Fitting a nanobody to a greasy helix with charged edges

A patch of protein surface that mixes oily and charged side chains asks two things of a binder. The oily groups need a close-fitting cover, while the charges beside them need to find partners or stay in water. The site on this DUF4911 domain-containing protein from Desulfovibrionaceae posed that problem, with alanine, methionine, phenylalanine and leucine lying along a helical stretch among acids and arginines.

The target sequence: MARKRRPRPCPPPPAQSGRTYVQIKPSDIAMFRFLLEAEDNLALFTIADRFRGVLLLRYSPHQEREFREFMAGLGKEMDIVFLPDPAVSA

The starting nanobody, a single antibody domain of 116 residues: EVQLVESGGGLVQAGGSLRLFCAASGFISSDATSAWLRQAPGKRREWVALINSDDRKMYADSVKDRFTISRDNAKNTVSLQMNSLKPEDTAIYFCAREISEGEPLWGQGTQVTVSS

The predicted pose of the binder on its target:
Amino acid sequence: MARKRRPRPCPPPPAQSGRTYVQIKPSDIAMFRFLLEAEDNLALFTIADRFRGVLLLRYSPHQEREFREFMAGLGKEMDIVFLPDPAVSA
Amino acid sequence: EVQLVESGGGLVQAGGSLRLFCAASGFISSDATSAWLRQAPGKRREWVALINSDDRKMYADSVKDRFTISRDNAKNTVSLQMNSLKPEDTAIYFCAREISEGEPLWGQGTQVTVSS
Repeated sequence: MARKRRPRPCPPPPAQSGRTYVQIKPSDIAMFRFLLEAEDNLALFTIADRFRGVLLLRYSPHQEREFREFMAGLGKEMDIVFLPDPAVSA
Repeated sequence: EVQLVESGGGLVQAGGSLRLFCAASGFISSDATSAWLRQAPGKRREWVALINSDDRKMYADSVKDRFTISRDNAKNTVSLQMNSLKPEDTAIYFCAREISEGEPLWGQGTQVTVSS
């Protein structure tokens, strides 16, 4: 059985992806994606519910500040509702 | 395969104006979300202006009140009017347009150089 964390010399503590669910207007999904993709590998973008405008965003803990700055800036341009993480509330 | 081609770039003195155009070589929905981004040498790419499928327009703080994005639905083109240009606006400007479920198609870029 492989260990969960391994193998690089001097690794940081086990990396966990930052994860957040957000809801935006469905008509804003393309804009969100365009602006996110203009950032160099800031986060992985997944459409969780296209009709409700629910997105899952996953980001490196090492880029959490950059991700938060991106989200704060984008929040000035569109309404973004942060949703509870289903894994935490289960 | 659809390609986007930007035009209208060039050299202009500070305080001047330019208008960029983005044309598609094939079909793109007339309500496709579209944007302009730019990248200066040695800097990260940054967004400049965006027009949503419902015609809502948004601008980066650095270009607000100076730049205007427009869509011509009859020609299925997107343009960027750039007024009161500053040397810090010097960059390669890229057009992006939605082709499927928020997926962007990117152009090759057009150079804008603003001399002091």

All structures and effects on binding described here came from computer prediction, and none from a laboratory test. Residues are numbered sequentially along each chain, without an antibody numbering scheme.

In the starting model, the nanobody's three binding loops (CDR1, CDR2 and CDR3) and part of its framework lay across target A30, M31, F34 and L35. At the edges, binder R56 formed a salt bridge with target D28, and binder R44 with target E39. A script chose the edits, and each trial was compared with the parent sequence, meaning the best design up to that point.

Trial 1 was T33R+G102D. Binder T33, in CDR1, rested against target A30, while G102, in CDR3, only grazed target A30, R33 and F34. The pair was a predicted loss for binding. The model could not place the variant reliably, so there were no new contacts to read. Two charged groups may have been hard to accommodate so near a nonpolar patch.

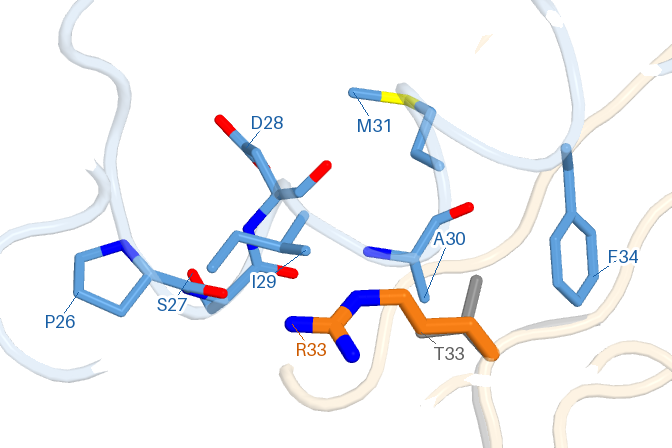
T33R laid onto the earlier design's pose near target A30, M31 and F34, with the old side chain gray, the new one orange and target residues blue. Throughout, dashed lines are the polar contacts of just the one model drawn; the discussion ignores those that don't recur across predictions.

Trial 2, E103G+P104A, changed neighbors in CDR3. E103 lay against target R33, and P104 against target R33, F34 and E37. Introducing these edits was predicted to lower binding, and the binding geometry became uncertain. Both removed side-chain surface and freed the backbone, which could have left the loop less well shaped for the helix.

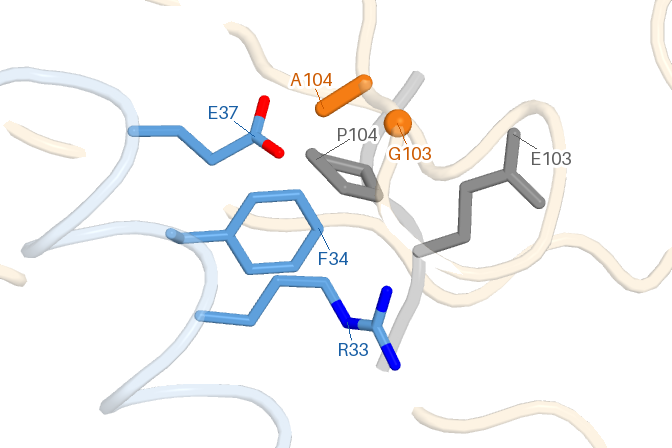
E103G and P104A beside target R33, F34 and E37.

Trial 3 combined S53R+G102R. S53, in CDR2, brushed target S27, and G102 sat lightly over the helix. The variant was dropped, as it was expected to bind worse. No dependable complex emerged. Arginine is a bulky replacement for either residue, and at 102 it may also have brought positive charge close to target R33.

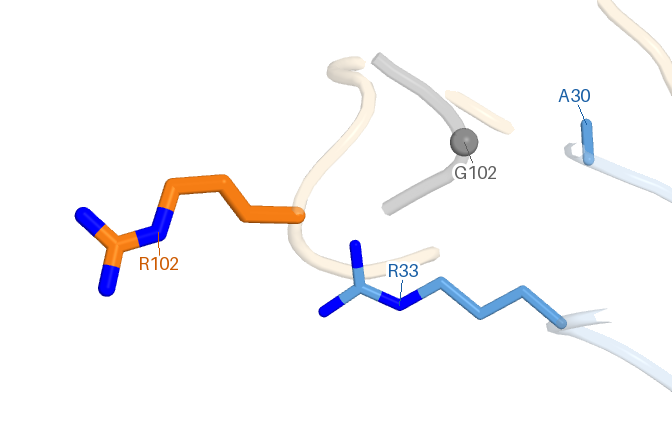
G102R laid onto the earlier design's pose, near target A30 and R33.

Trial 4 paired A35H+G102R. The methyl group of A35, in CDR1, met the ring of target F34, which G102 scarcely reached. This was a computed loss for binding, with no trustworthy arrangement of the chains. Histidine could have crowded the phenylalanine, but G102R had already appeared in a weaker variant and might have been enough by itself.

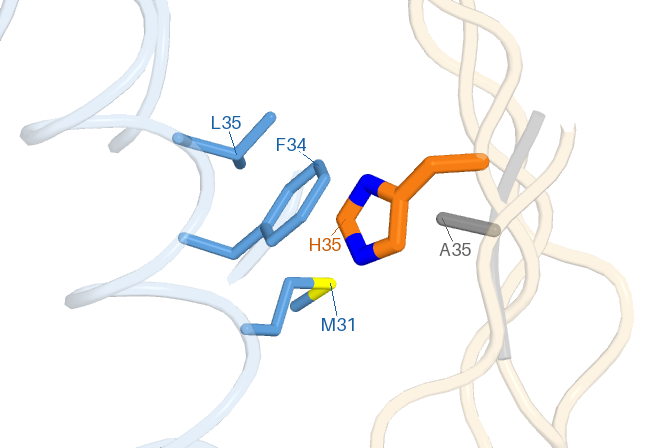
A35H next to target M31, F34 and L35.

Trial 5 made G102Q+E103I, replacing the lightly touching glycine and the glutamate that leaned on target R33. The two edits were predicted to lower binding, and the model settled on no clear placement. Glycine permits backbone bends that other residues resist, so even an uncharged replacement might have strained CDR3. Isoleucine also removed an acid from beside the target's arginine.

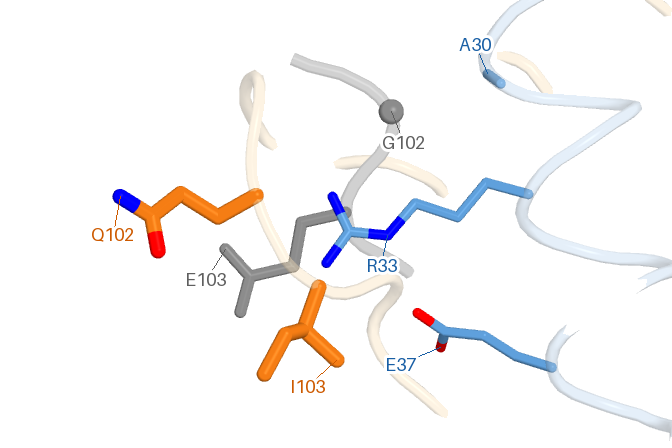
G102Q and E103I laid onto the earlier design's pose, near target A30, R33 and E37.

Trial 6 was S34M+P104T. Binder S34, in CDR1, had only a glancing contact with target F34, whereas P104 lay against that ring and target R33 and E37. The variant was set aside as a weaker predicted binder. Its contacts could not be assigned. Methionine may have been too large for the serine's place, or CDR3 may have missed its rigid proline.

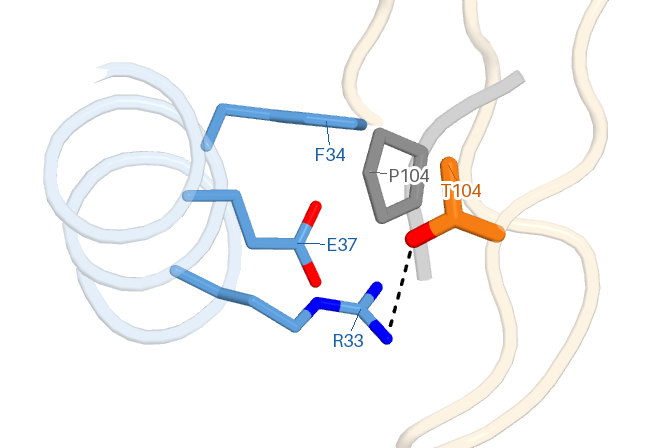
P104T beside target R33, F34 and E37.

Trial 7 introduced E98D+G102P, both in CDR3. E98 lay across target A30 and F34, with G102 just skimming the same area. The result was a loss for predicted binding, without a credible bound structure. Aspartate kept the charge but shortened the carbon stem available for packing, and proline restricted a flexible point in the loop. Either could have been responsible.

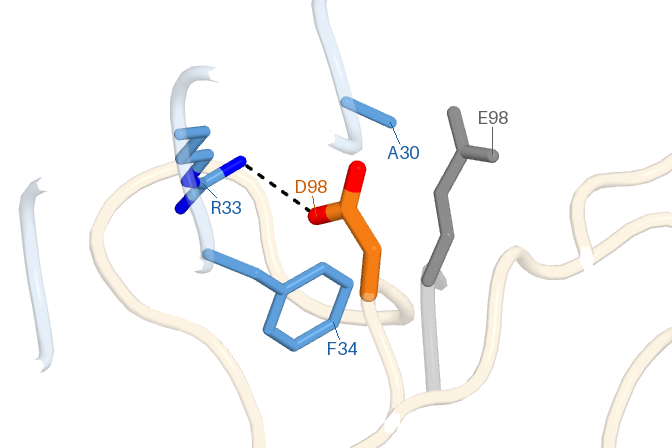
E98D near target A30, R33 and F34.

Trial 8 joined T33I+Y59H. T33 contacted target A30, and Y59, in CDR2, only just reached target E77. Introducing the pair left predicted binding about the same, and the parent sequence was retained.

The isoleucine spread over target A30, M31 and F34, while the histidine remained marginal. Binder R44 and L50 picked up packing on target E66 and L35 respectively, and the backbone of binder E101 hydrogen-bonded to target R33. However, binder N52 lost its hydrogen bond to target D28, and binder E98 left target A30. The gains and losses appeared to cancel.

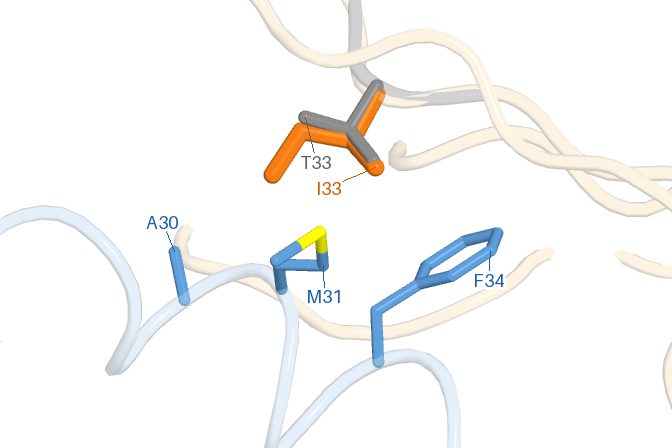
T33I, with the old binder laid onto the new pose, beside target A30, M31 and F34.

Trial 9 tested S34R+E103I, exchanging the serine that grazed target F34 and the glutamate beside target R33. This variant was discarded, with weaker binding predicted. The model gave no firm position for it. Each edit fell at a position already changed in a losing pair, so neither could be singled out, though both made the binder more positive near the target's arginine.

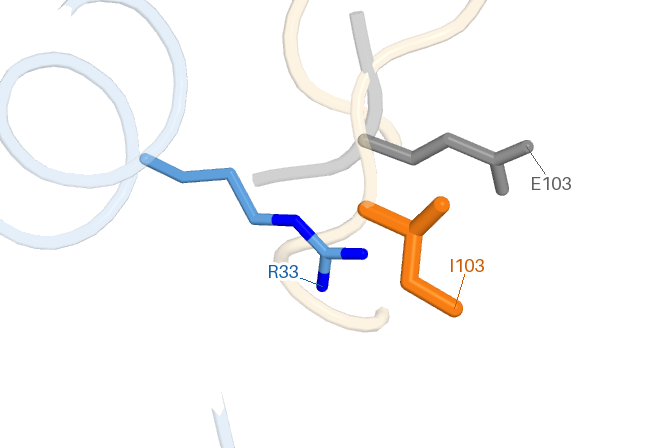
E103I next to target R33.

Trial 10 was M58L+E103G. M58, in CDR2, lay against target M31 and E77, and E103 against target R33. Together they were a modelled loss for binding, and the interface was left undefined. Leucine preserved methionine's nonpolar character, so suspicion fell more naturally on removing the glutamate, although this trial could not separate the two.

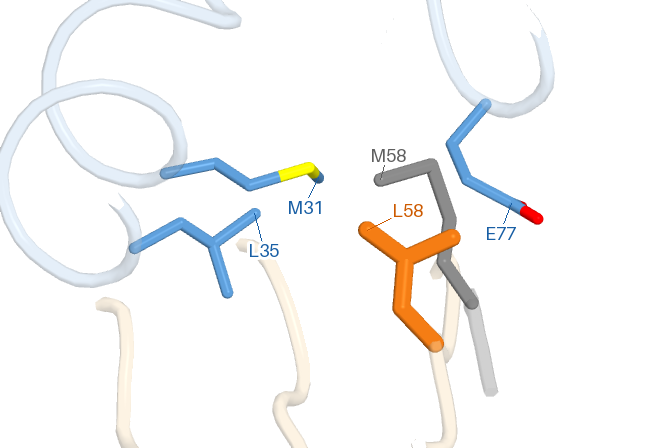
M58L among target M31, L35 and E77.

Trial 11 combined T33V+P104N, altering the threonine on target A30 and the proline on target R33, F34 and E37. Introducing them was expected to lower binding. No reliable structure resulted. Valine is nearly threonine's shape, and the larger isoleucine had been tolerated in trial 8, which made the loss of proline the likelier cause.

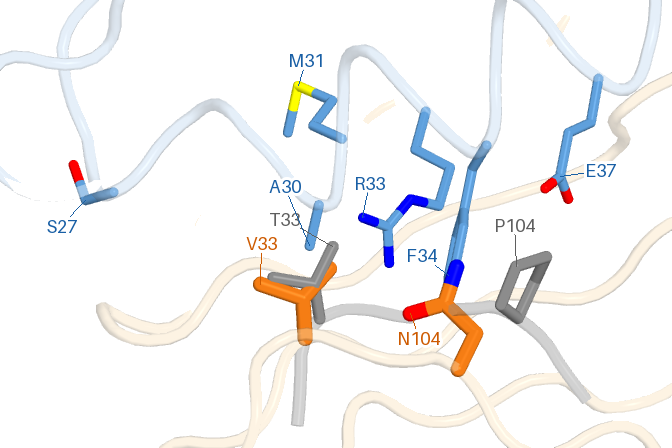
T33V and P104N along the target helix, including A30, M31, R33, F34 and E37.

Trial 12, T33S+G102R, again changed the threonine touching target A30 and the glycine hovering near it. The variant was dropped for poorer predicted binding, with its placement unresolved. Serine gave up a methyl group that may have helped packing. Every replacement of G102 had also accompanied a loss, hinting that the loop needed glycine there.

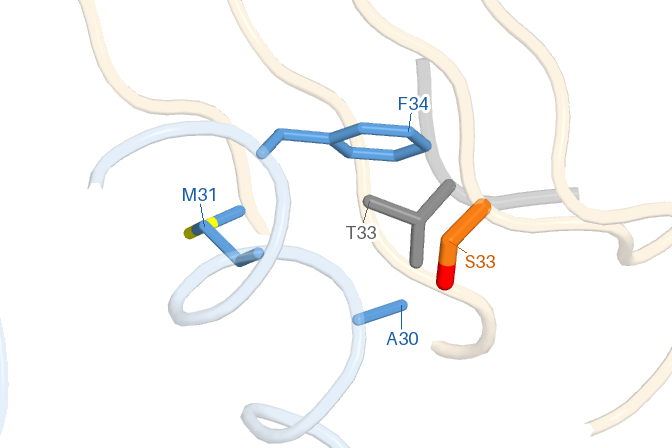
T33S beside target A30, M31 and F34.

Trial 13 made M58L+E101D. M58 packed against target M31 and E77, while E101, in CDR3, only brushed target R33, I47 and R50. The pair was a predicted gain for binding and became the new parent sequence.

Binder D101 formed a salt bridge with target R50, and L58 settled against target L35 and E77. Elsewhere, binder R44 paired with target D40, binder L50 reached target F34, and binder N52 met target M31. The shorter acid may have held its charge in a better position for the arginine. Since M58L had also been in a losing pair, its partner edit evidently mattered, but neither edit was tested alone.

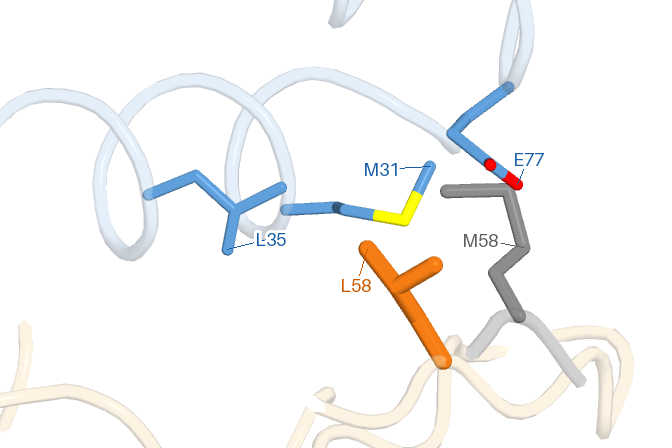
M58L with target M31, L35 and E77.

Trial 14, built on this new parent sequence, was D54N+R97M. D54, in CDR2, sat near the like-charged target D28, and R97, in CDR3, hardly touched target F34. Introducing these edits was predicted to lower binding, and no convincing complex formed. The old contacts did not explain this, since removing a repulsion should have helped. R97 may have been supporting the binder's own loop.

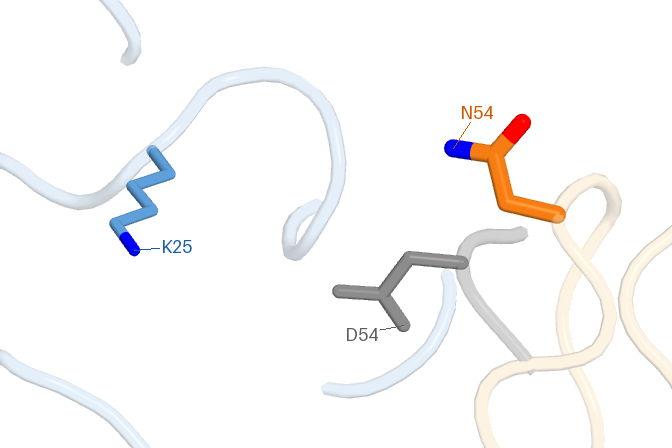
D54N near target K25.

Trial 15 paired S53V+E103D. In the current parent sequence, S53 hydrogen-bonded to the backbone of target S27, and E103 made only slight contact with target R33. The variant showed no real gain or loss in predicted binding and was not carried forward. Valine packed against target S27, and aspartate formed a salt bridge with target R33. The new ion pair may simply have offset the lost hydrogen bond.

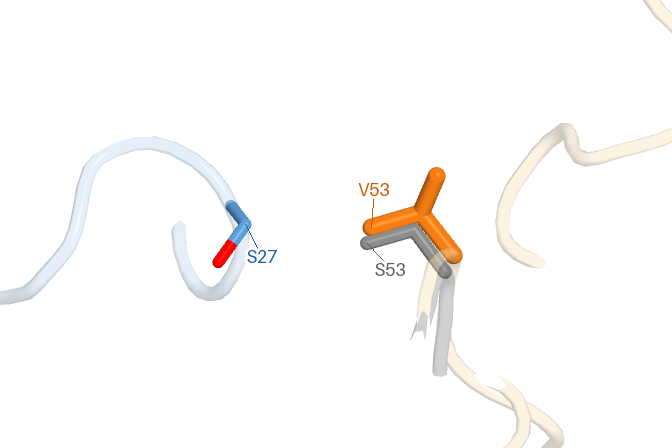
S53V beside target S27.

Trial 16 introduced E98Q+S100T in CDR3. E98 rested on target A30, and S100 had no consistent contact. This was a large predicted gain for binding, and both edits entered the parent sequence.

The nanobody shifted on the target. Q98 now lay across target A30, R33 and F34, while T100 packed against target I29 and R50 and hydrogen-bonded through its backbone to target R33. Binder T33 left target F34 for M31, adding a hydrogen bond to that residue's backbone. Binder L37 gained contact with target F34 as binder P104 lost it. Glutamine plausibly offered glutamate's reach without the cost of burying a charge, and threonine added a methyl group for packing. The credit belonged to the pair.

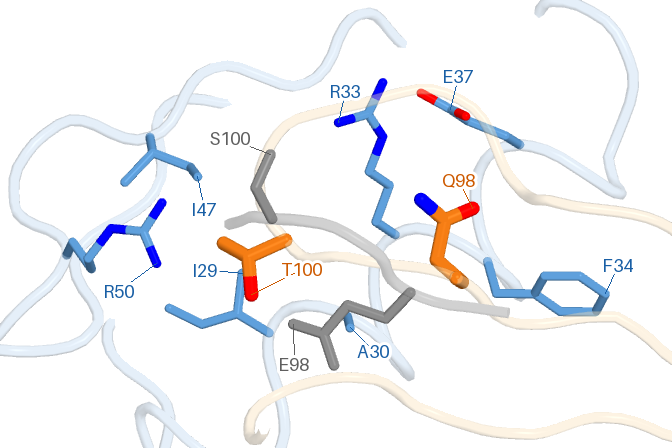
E98Q and S100T with target I29, A30, R33, F34 and R50.

Trial 17 was T100E+P104I. T100 held its new contacts with target I29, R33 and R50, while P104 no longer touched the target consistently. Introducing the pair was predicted to lower binding sharply, leaving no dependable structure. Glutamate might have suited the nearby arginine, but it may have fitted poorly against target I29. Losing the proline could also have reshaped the loop.

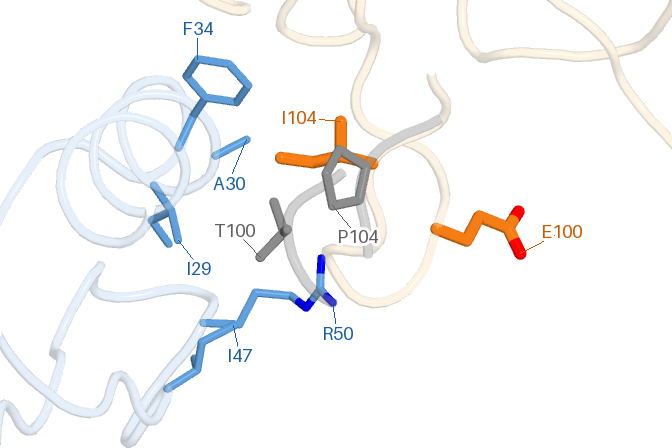
T100E and P104I laid onto the earlier design's pose, near target I29, A30, F34 and R50.

Trial 18 combined I99L+P104I. I99, in CDR3, skimmed target A30 and R33, and P104 had no stable contact. The variant was dropped, as it was expected to bind far worse. The model could not position it with confidence. Such sparse contacts did not account for so large a loss, which suggested that one or both residues helped shape CDR3.

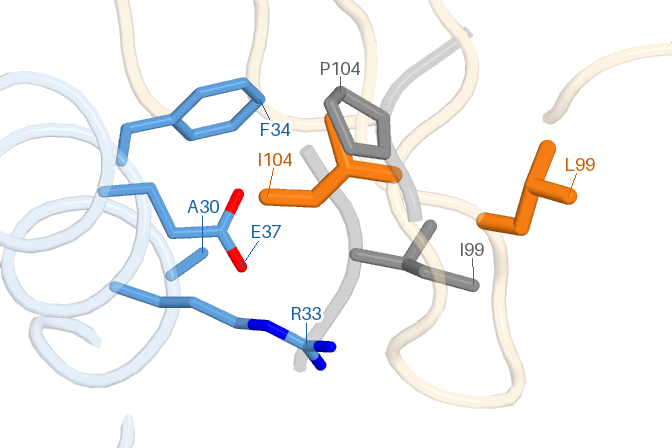
I99L and P104I near target A30, R33, F34 and E37.

Trial 19 made D31E+S53N. Binder D31, in CDR1, formed a salt bridge with target R50, and S53 lightly touched target S27. The pair was a large predicted loss for binding, with no reliable interface to inspect. The longer acid may have misplaced its charge, or asparagine may have disturbed CDR2.

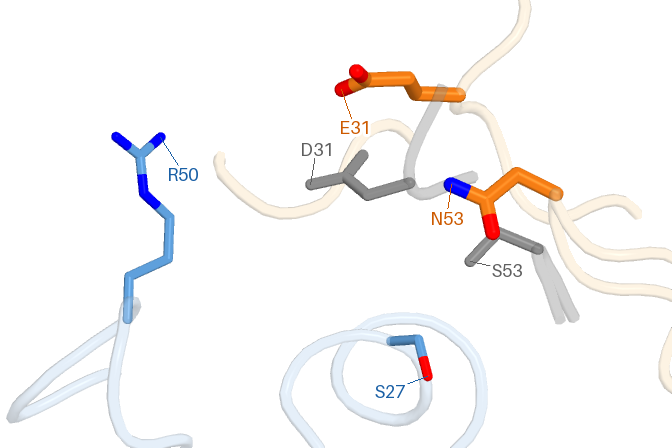
D31E and S53N with target R50 and S27.

The best design was the one from trial 16, carrying M58L+E98Q+S100T+E101D. It was predicted to bind far better than the start, although its modelled interface was only moderately certain.

Its sequence: EVQLVESGGGLVQAGGSLRLFCAASGFISSDATSAWLRQAPGKRREWVALINSDDRKLYADSVKDRFTISRDNAKNTVSLQMNSLKPEDTAIYFCARQITDGEPLWGQGTQVTVSS

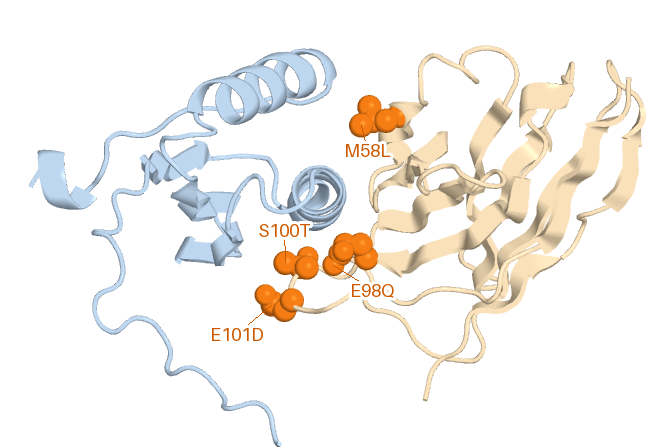
The whole final complex, with the target pale blue, the binder pale orange and side chains that differ from the start shown as orange spheres.

The predictions favored a largely nonpolar cover for the target helix. Binder A35, L37, L50 and W106 gathered around target F34, W47 and L50 covered target L35, and T33 and L58 met target M31. In CDR3, the preferred combination was a long neutral glutamine at 98, over target A30, R33 and F34, and a compact threonine at 100, against target I29.

Charge was favored at the rim. Short aspartates at binder 31 and 101 paired with target R50, while binder R56 and R44 paired with target D28 and D40. Binder N52 supplied hydrogen bonds to target S27 and D28. Extra contacts did not guarantee better predicted binding, as the trials with isoleucine at 33 and aspartate at 103 showed.

The predictions argued against replacing binder G102 or P104, removing the acid at 103, or putting large or charged side chains at binder 33 to 35, near the oily patch. Because all edits came in pairs, these cautions remain inferences. Overall, the models favored small adjustments of length and charge that kept the glycine and proline of CDR3 in place.